An antibody that binds a surface rich in aspartate faces a chemical problem: carboxylates are well solvated, and covering them is costly unless hydrogen bonds or opposite charges replace the lost water. The target here, a DUF7344 domain-containing protein from Halomarina, presents such a surface, spread over helices and loops.

Target sequence: MAGTSMARASPETDRIYRLVADDERRTLLGVLADTDRVAVEDLRVAITDDDGDPQHADIRLHHVHLPKLEDADLVRRDDDAVGLTDRGHTVADRVDC

Starting antibody Fv: VH: EVQLVESGGGLVQPGGSLRLSCAASGFTRKFAIIHWVRQSPGKGLEWVARIATGKGIIRYADSVKGRFTISADTSKNTAYLQMNSLRAEDTAIYYCSRMVFKNGEKESYWGQGTLVTVSS VL: DIQMTQSPILLSASVGDRVTITCRASQDISSYLAWYQQRTNGSPRLLIYSATNLQSGVPSRFSGSRSGTDFTLTISSLQPEDIADYYCQQSYSSYYTFGAGTKVEIK

Here is the predicted structure of the unmutated complex.
């Protein structure tokens, strides 16, 4: 596991900072950090604003957020549910969710 | 110090209502998911409900659906269980519980429990 | 719902004995199974998560294993402080279920 050196950021650390800059991805990490598995439908609800469009939230979840989180090896997807990887739990511990 | 503290239990007649509270303190991260679990002498541990805070994602056990309502106030870091139409079989110790992953390990936190007695 | 069939209901053993408690899930739950200990007048305490992972601070005499939908909690050498109720719990579903529990006592 790479250390948290303030003098030198790795490409991996920069990638993580960019991933967690998004408010919706931080919300997803917070929900995922408190349980083993979360249904994809529940994740969609978690990022749907009170006045927001559930259909647009669904598109962002499936086509932006989950792919980016999977590519970074922060989540694993198993049928209709999502869980954090060990690396995902480490990242979730470090973000202010 | 990390704590979950239940309150609001008591003696109530069948058909009555009670509201339980679960106050969380000392956690680094505000809770996103809180569970209620109850324990009666004849049935052991029984999961009752959960809420994911923020958006109110809610699940209930079939045995309480339609009678119990779970809610949360994130500004107070507190979850609630409103219990209506209480029956004798709802008599139990009610726990709130939260799971947290920290340093790659799963930790499970439980309050001390609050007793609900439903009896004539 | 996913049923967790736990056995035995009551287990009497001597100090030093190897003790085994089993849970069977009514469907595949992968490794999303936890074991809890509850002493008299206490709250549940997590022992094992993800079927086999020992929680920090739990004595190494406790272990968990999985074979398909069959899950086992083992205490390699029973100690007096292990007198408690034990529960398995699945977290595969959004609707959690517990086994009926096993009371462990000293002969």
């Amino acid at each position: 596991m790479a250390g948290t050196s303030m003098a030198r950021a790795s490409p991996e650390t920069d990638r993580i900072y960019r991933l967690v800059a998004d408010d919706e991805r931080r919300t997803l990490l917070g929900v995922l950090a408190d349980t083993d598995r979360v249904a994809v439908e529940d994740l969609r609800v978690a990022i749907t604003d009170d006045d927001g469009d559930p259909q647009h939230a669904d598109i962002r979840l499936h086509h932006v957020h989950l792919p980016k989180l999977e590519d970074a090896d922060l989540v694993r997807r198993d049928d209709d549910a999502v869980g954090l990887t060990d690396r995902g739990h480490t990242v979730a511990d470090r973000v202010d969710c | 110090e990390v704590q979950l503290v239940e309150s609001g239990g008591g003696l109530v007649q069948p058909g009555g209502s009670l509201r339980l509270s679960c106050a969380a303190s000392g956690f680094t991260r505000k809770f996103a998911i809180i569970h209620w679990v109850r324990q009666s002498p004849g049935k052991g541990l029984e999961w009752v409900a959960r809420i994911a805070t923020g958006k109110g994602i809610i699940r209930y056990a079939d045995s309480v659906k339609g009678r119990f309502t779970i809610s949360a106030d994130t500004s107070k870091n507190t979850a609630y269980l409103q219990m209506n139409s209480l029956r004798a079989e709802d008599t139990a110790i009610y726990y709130c519980s939260r799971m947290v992953f920290k340093n790659g390990e799963k930790e499970s936190y439980w309050g001390q429990g609050t007793l609900v007695t439903v009896s004539s | 719902d996913i049923q967790m069939t736990q056995s035995p209901i009551l287990l009497s053993a001597s100090v030093g004995d190897r003790v085994t408690i089993t849970c069977r899930a009514s469907q595949d739950i992968s490794s999303y199974l936890a074991w809890y200990q509850q002493r008299t007048n206490g709250s549940p305490r997590l022992l094992i998560y993800s079927a086999t992972n020992l929680q920090s601070g739990v004595p190494s005499r406790f272990s968990g294993s999985r074979s398909g939908t069959d899950f086992t909690l083992t205490i390699s050498s029973l100690q007096p402080e292990d007198i408690a109720d034990y529960y398995c719990q699945q977290s595969y579903s959004s609707y959690y279920t517990f086994g009926a529990g096993t009371k462990v006592e000293i002969k």

All structures and changes in binding described here are predictions, not measurements. Numbering is sequential along each chain; antibody residues are marked VH or VL, and unmarked residues belong to the target.

Initially, both chains meet the loop from Asp34 to Arg37, while VH Arg50 and VH Arg59 pair with Asp42. Each variant is compared with the template, the best design so far.

## Variant 1: VH 31 and 99

VH F31I + M99P replaces a phenylalanine that grazes Asp34 and a methionine resting against Asp34 and Thr35. The variant is expected to be a stronger binder and becomes the template. VH Ile31 settles against helical Thr27, Gly30 and Val31, while VH Pro99 only brushes Asp34. A branched hydrocarbon plausibly suits this uncharged patch, though neither substitution is tested alone.

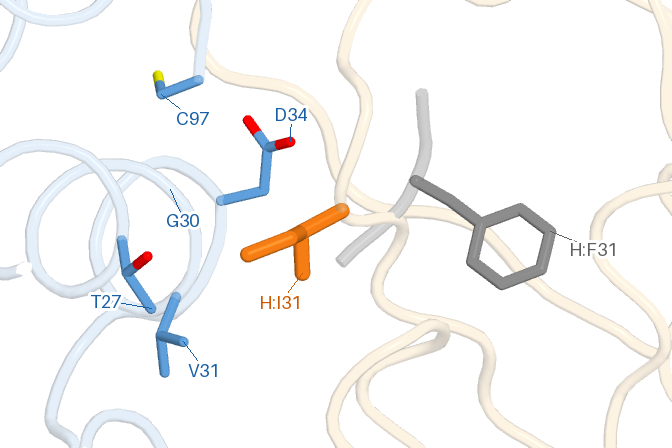
VH F31I near Thr27, Gly30 and Val31, with the old side chain gray, the new one orange and target residues blue. Each close-up shows one of several predicted models, with close polar atoms joined by dashes; the discussion ignores those that don't recur across predictions.

## Variant 2: VL 32

VL Y32R removes a CDR-L1 ring lying against Asp36 and Arg37. A much weaker binder is expected, and the complex cannot be modelled reliably. Arginine may lose the ring's packing while repelling Arg37.

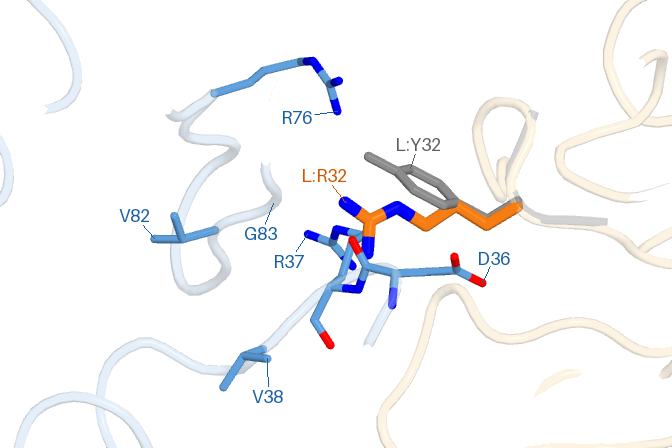
VL Y32R, overlaid on the template's pose, near Asp36, Arg37 and Arg76.

## Variant 3: VH 99 and VL 32

VH P99R + VL Y32E changes the proline at the edge of Asp34 and the tyrosine covering Asp36 and Arg37. Binding is expected to be far weaker. No dependable pose emerges. Glutamate might repel Asp36, but losing either ring could also be responsible.

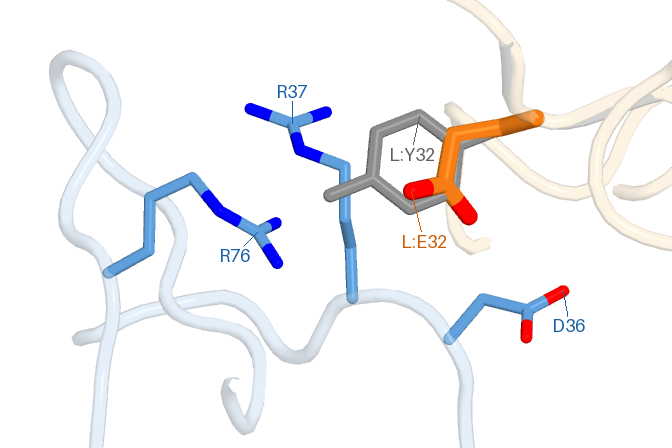
VL Y32E, overlaid on the template's pose, near Asp36 and Arg37.

## Variant 4: VH 98 and VL 32

VH R98S + VL Y32P replaces an arginine paired with Asp34, along with the same tyrosine over Asp36 and Arg37. This too is expected to be a much weaker binder, with an uncertain placement. Serine carries no charge, and proline may distort CDR-L1.

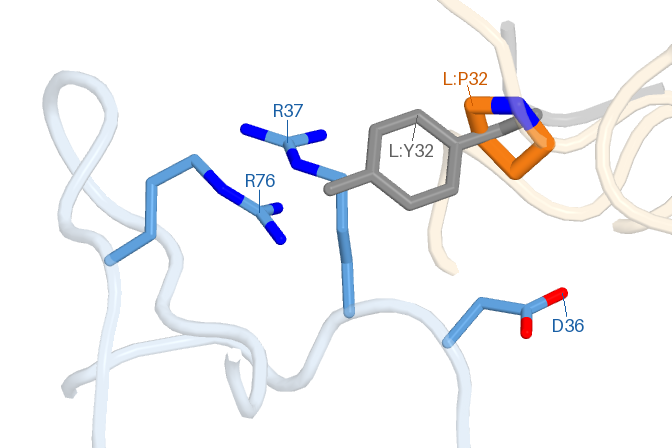
VL Y32P, overlaid on the template's pose, near Asp36 and Arg37.

## Variant 5: VH 29

VH R29N alters a CDR-H1 arginine that forms salt bridges with Asp34 and Asp93, touches Ala33 and hydrogen-bonds to the Ala92 backbone. The expectation is a far weaker binder, and no reliable complex results. Short, neutral asparagine probably cannot span the carboxylates.

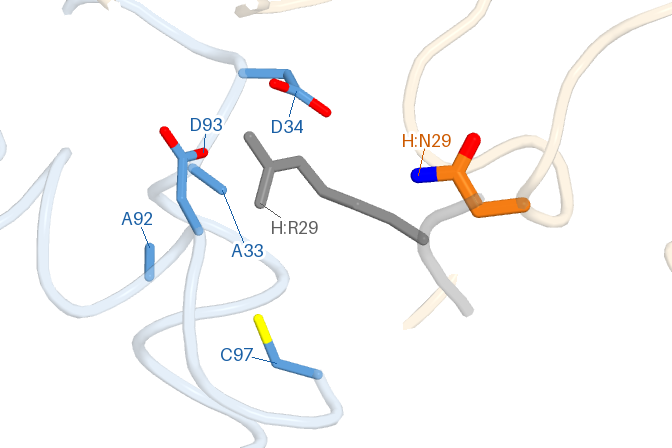
VH R29N, overlaid on the template's pose, near Asp34, Ala92 and Asp93.

## Variant 6: VH 98

VH R98N changes only the CDR-H3 arginine paired with Asp34. Predicted binding weakens sharply, leaving the pose unresolved. The arginine may matter for its charge or for supporting the base of its loop.

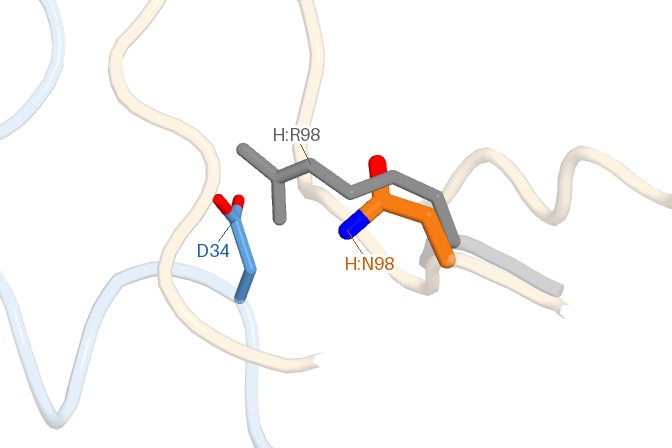
VH R98N, overlaid on the template's pose, near Asp34.

## Variant 7: VL 92

VL Y92L replaces a CDR-L3 tyrosine that lies against Arg37 and makes a backbone hydrogen bond with it. The result is expected to be a much weaker binder, with no trustworthy pose. Leucine keeps the same backbone, so the missing aromatic face, a good partner for arginine, is the likelier cause.

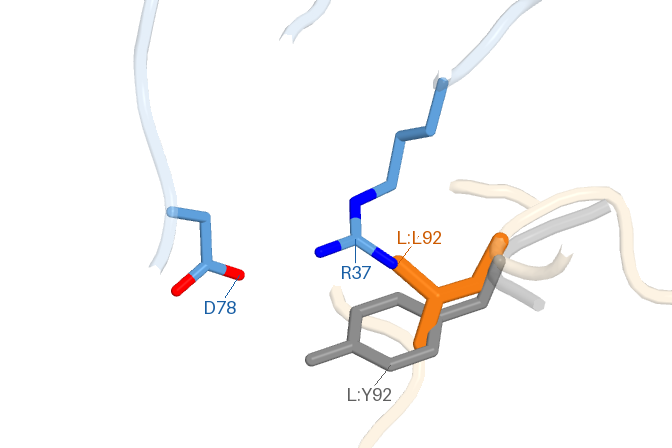
VL Y92L, overlaid on the template's pose, near Arg37 and Asp78.

## Variant 8: VL 91 and 92

VL S91H + Y92E changes a serine hydrogen-bonded to Asp36 and the tyrosine beside Arg37. Far weaker binding is expected. VL His91 keeps the bond to Asp36, and VL Glu92 forms a salt bridge with Arg37. That ion pair may be a poor exchange for the lost packing and backbone bond, although histidine's bulk could also contribute.

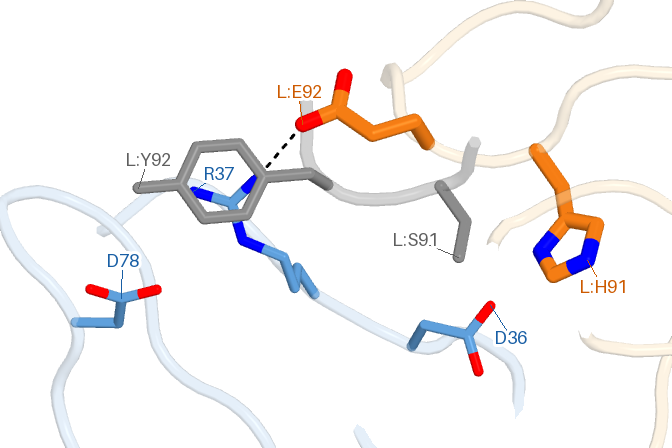
VL S91H + Y92E near Asp36 and Arg37.

## Variant 9: VH 29 and 33

VH R29L + I33S replaces the arginine linking Asp34 and Asp93 and an isoleucine touching Asp34. The variant is expected to be a weaker binder. VH Ser33 gains a backbone hydrogen bond to Asp34, but VH Leu29 makes no lasting contact. The lost salt bridges probably outweigh the gain.

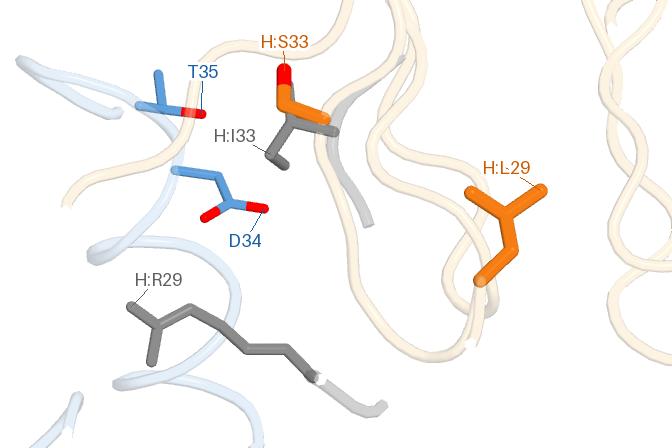
VH R29L + I33S near Asp34 and Thr35, with the template overlaid on the new pose.

## Variant 10: VH 100 and VL 32

VH V100R + VL Y32D changes a valine skimming Asp34 and the tyrosine over Asp36 and Arg37. A far weaker binder is predicted, without a credible pose. Every replacement of this tyrosine has fared poorly, suggesting a need for its ring, though the VH substitution may share the blame.

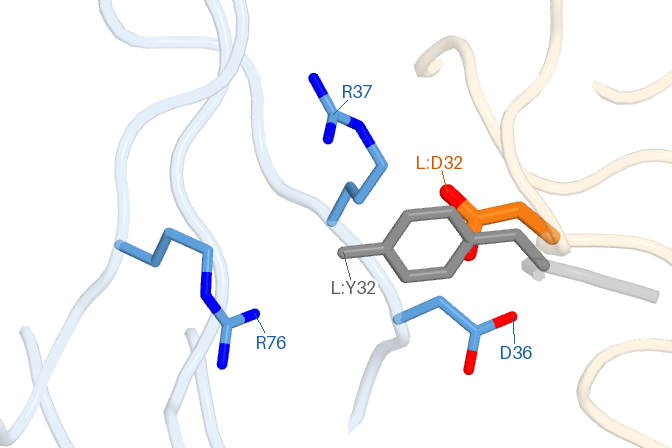
VL Y32D near Asp36, Arg37 and Arg76.

## Variant 11: VH 29 and 101

VH R29Q + F101R replaces the arginine between Asp34 and Asp93 and a phenylalanine that contacts His89 and bonds through its backbone to Asp34. Together they are expected to give a much weaker binder. VH Arg101 pairs with Asp36 and hydrogen-bonds to His89, but VH Gln29 scarcely reaches Asp34. As with asparagine, the missing charge at VH 29 is a likely cost.

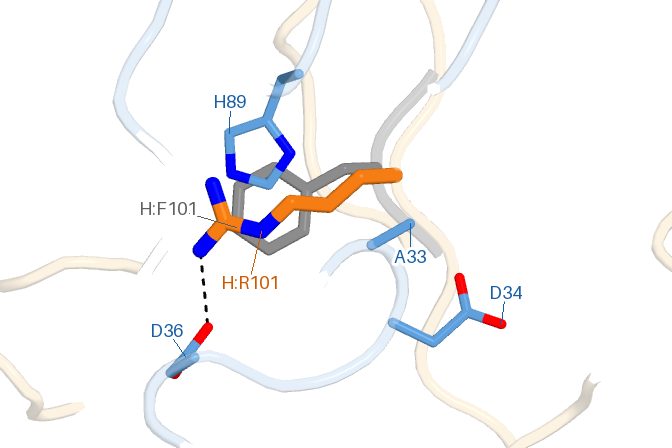
VH F101R near Asp34, Asp36 and His89.

## Variant 12: VH 55 and 101

VH K55S + F101N shortens a lysine touching Thr27 and the phenylalanine against His89. Binding is expected to weaken greatly, and the antibody cannot be placed with confidence. Either smaller side chain may fall short of its partner.

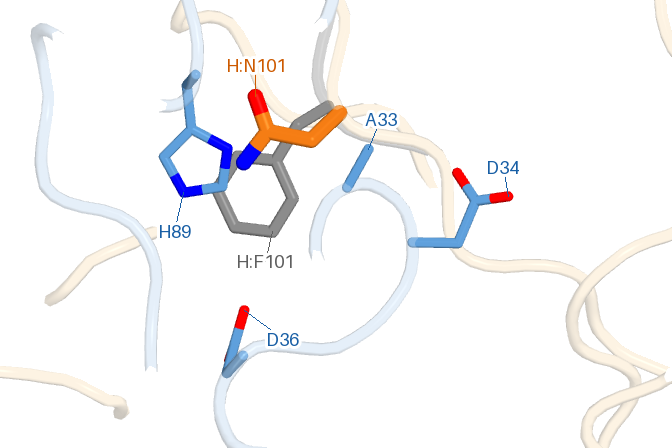
VH F101N near Asp34, Asp36 and His89.

## Variant 13: VH 104

VH G104D adds a side chain to a CDR-H3 glycine that lightly contacts Asp93. This is expected to be a far weaker binder, and its pose is uncertain. The loop may need glycine's flexibility, and added negative charge probably suits the acidic surface poorly.

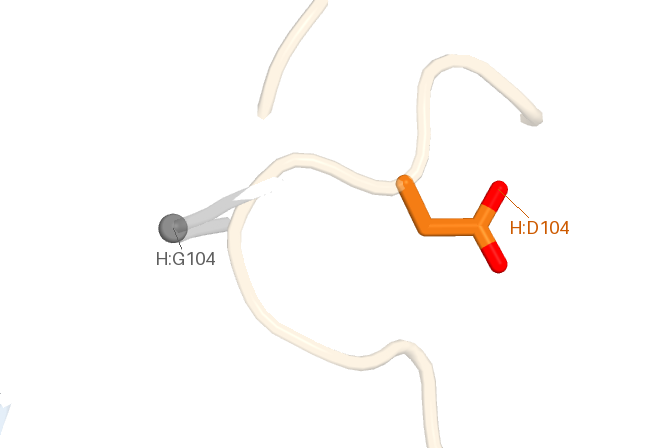
VH G104D, overlaid on the template's pose, with no target residue close enough to draw.

## Variant 14: VH 101 and 104

VH F101R + G104L changes the phenylalanine against His89 and the glycine near Asp93. A weaker binder is expected. VH Arg101 still contacts His89 but lacks the backbone bond to Asp34, and VH Leu104 merely grazes Thr90 and Asp93. Replacing glycine may again strain the loop.

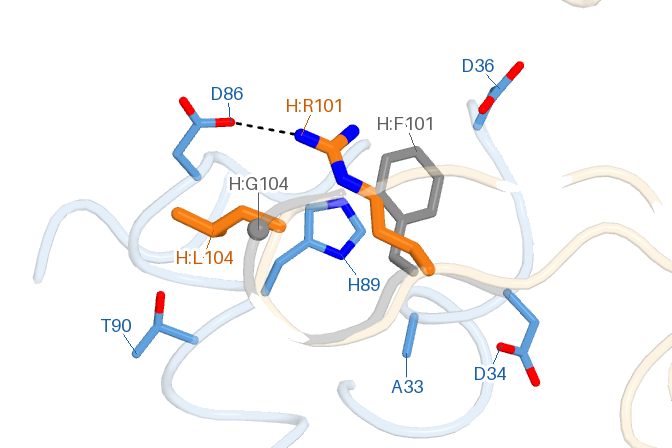
VH F101R + G104L near Asp34, His89 and Thr90.

## Variant 15: VH 29 and 31

VH R29K + I31L conservatively replaces the arginine spanning Asp34 and Asp93 and the isoleucine against Thr27, Gly30 and Val31. The predicted binder is much weaker. The pose shifts, VH Lys29 keeps only its Asp34 salt bridge, and VH Leu31 leaves the helix. Shape seems to matter beyond charge and hydrophobicity, at one position or both.

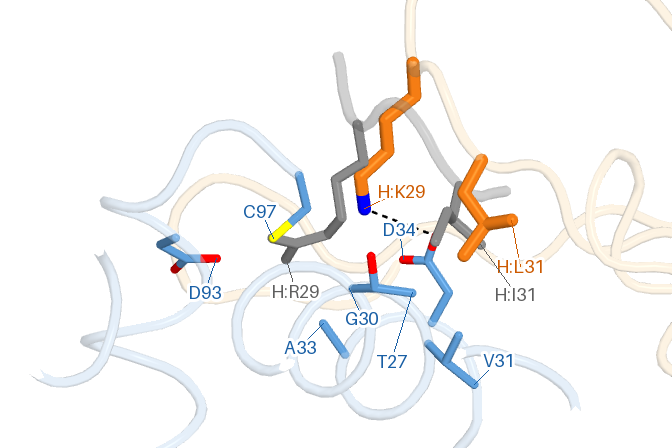
VH R29K + I31L near Thr27, Val31, Asp34 and Asp93.

## Variant 16: VH 101

VH F101R alone replaces the phenylalanine that meets His89 and Asp34. It is expected to be a stronger binder and becomes the template. VH Arg101 preserves both interactions, and VH Lys55 regains Ala46. However, VH Arg29 loses Ala33 and Ala92, and VH Arg98 loses its salt bridge, so that bridge alone may not explain variant 6. The contacts do not account for the gain; attraction to the acidic surface might. In variants 11 and 14, the accompanying substitutions apparently masked this benefit.

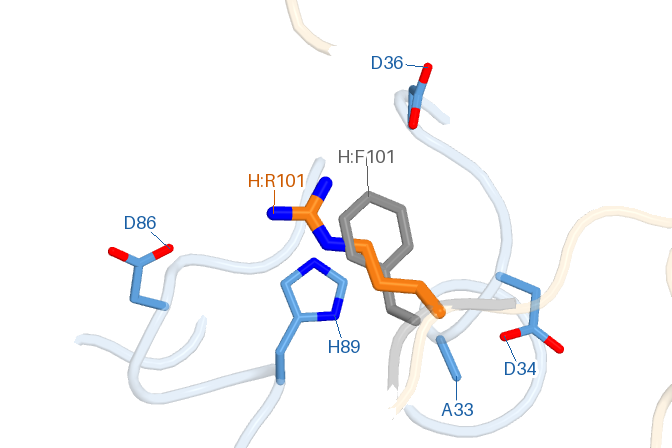
VH F101R near Asp34, Asp36, Asp86 and His89.

## Variant 17: VH 101 again

VH R101L exchanges the new arginine, beside His89 and Asp34, for a hydrocarbon. The variant is expected to be a weaker binder. VH Leu101 retains the same contacts, which points to charge as arginine's advantage over both leucine and phenylalanine.

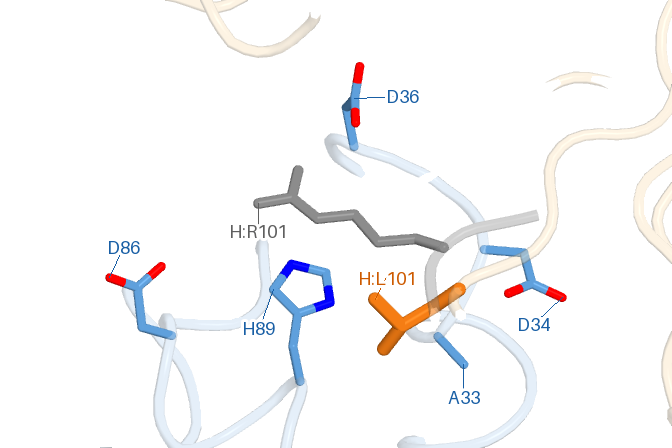
VH R101L near Asp34, Asp36, Asp86 and His89.

## Variant 18: VL 96

VL Y96V shrinks a tyrosine that now only brushes Thr35. Binding is expected to be essentially unchanged, and the template stays. VL Val96 makes no persistent contact, suggesting that this ring contributes little.

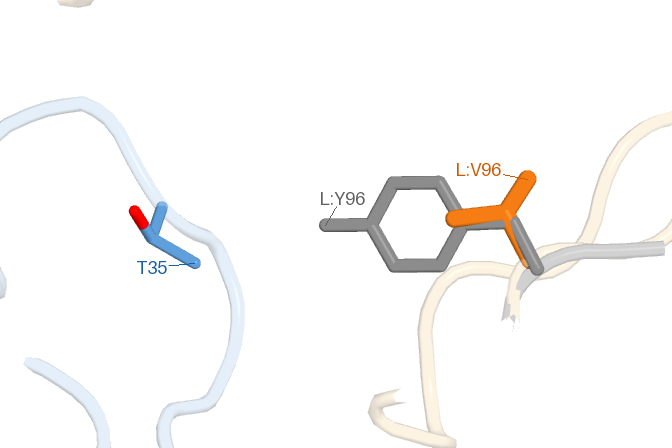
VL Y96V near Thr35.

## What the predictions favor

The best design is variant 16, carrying VH F31I + M99P + F101R, and it is expected to be a far stronger binder than the starting antibody.

Final sequence: VH: EVQLVESGGGLVQPGGSLRLSCAASGFTRKIAIIHWVRQSPGKGLEWVARIATGKGIIRYADSVKGRFTISADTSKNTAYLQMNSLRAEDTAIYYCSRPVRKNGEKESYWGQGTLVTVSS VL: DIQMTQSPILLSASVGDRVTITCRASQDISSYLAWYQQRTNGSPRLLIYSATNLQSGVPSRFSGSRSGTDFTLTISSLQPEDIADYYCQQSYSSYYTFGAGTKVEIK

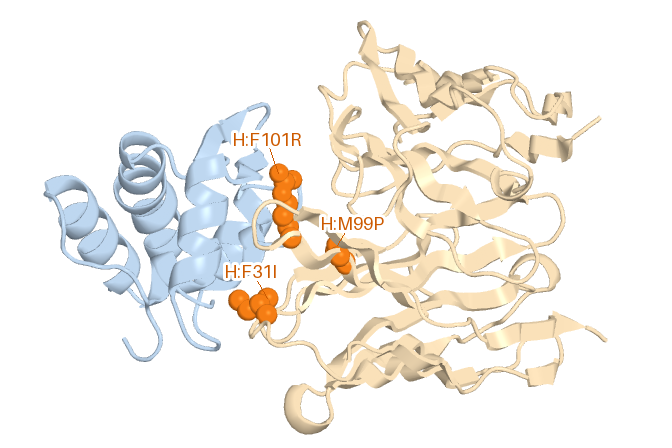
The final complex, with the target pale blue, the antibody pale orange and the substituted side chains as orange spheres.

The predictions favor arginine at VH 29 to span Asp34 and Asp93, and at VH 101 beside His89. They favor keeping VH Arg98, despite its lost salt bridge, and flexible VH Gly104. VH Ile31, introduced together with VH Pro99, fits against Gly30 and Val31. Around Asp36 and Arg37, they favor tyrosines at VL 32 and VL 92, whereas VL 96 tolerates valine. The salt bridges from VH Arg50 and VH Arg59 to Asp42, and from VH Lys106 to Asp36, persist but go untested.

The changes to avoid are removing those key arginines or tyrosines, replacing VH Gly104 and adding acidic residues, since every variant doing so is predicted to bind more weakly, even one that gains a salt bridge.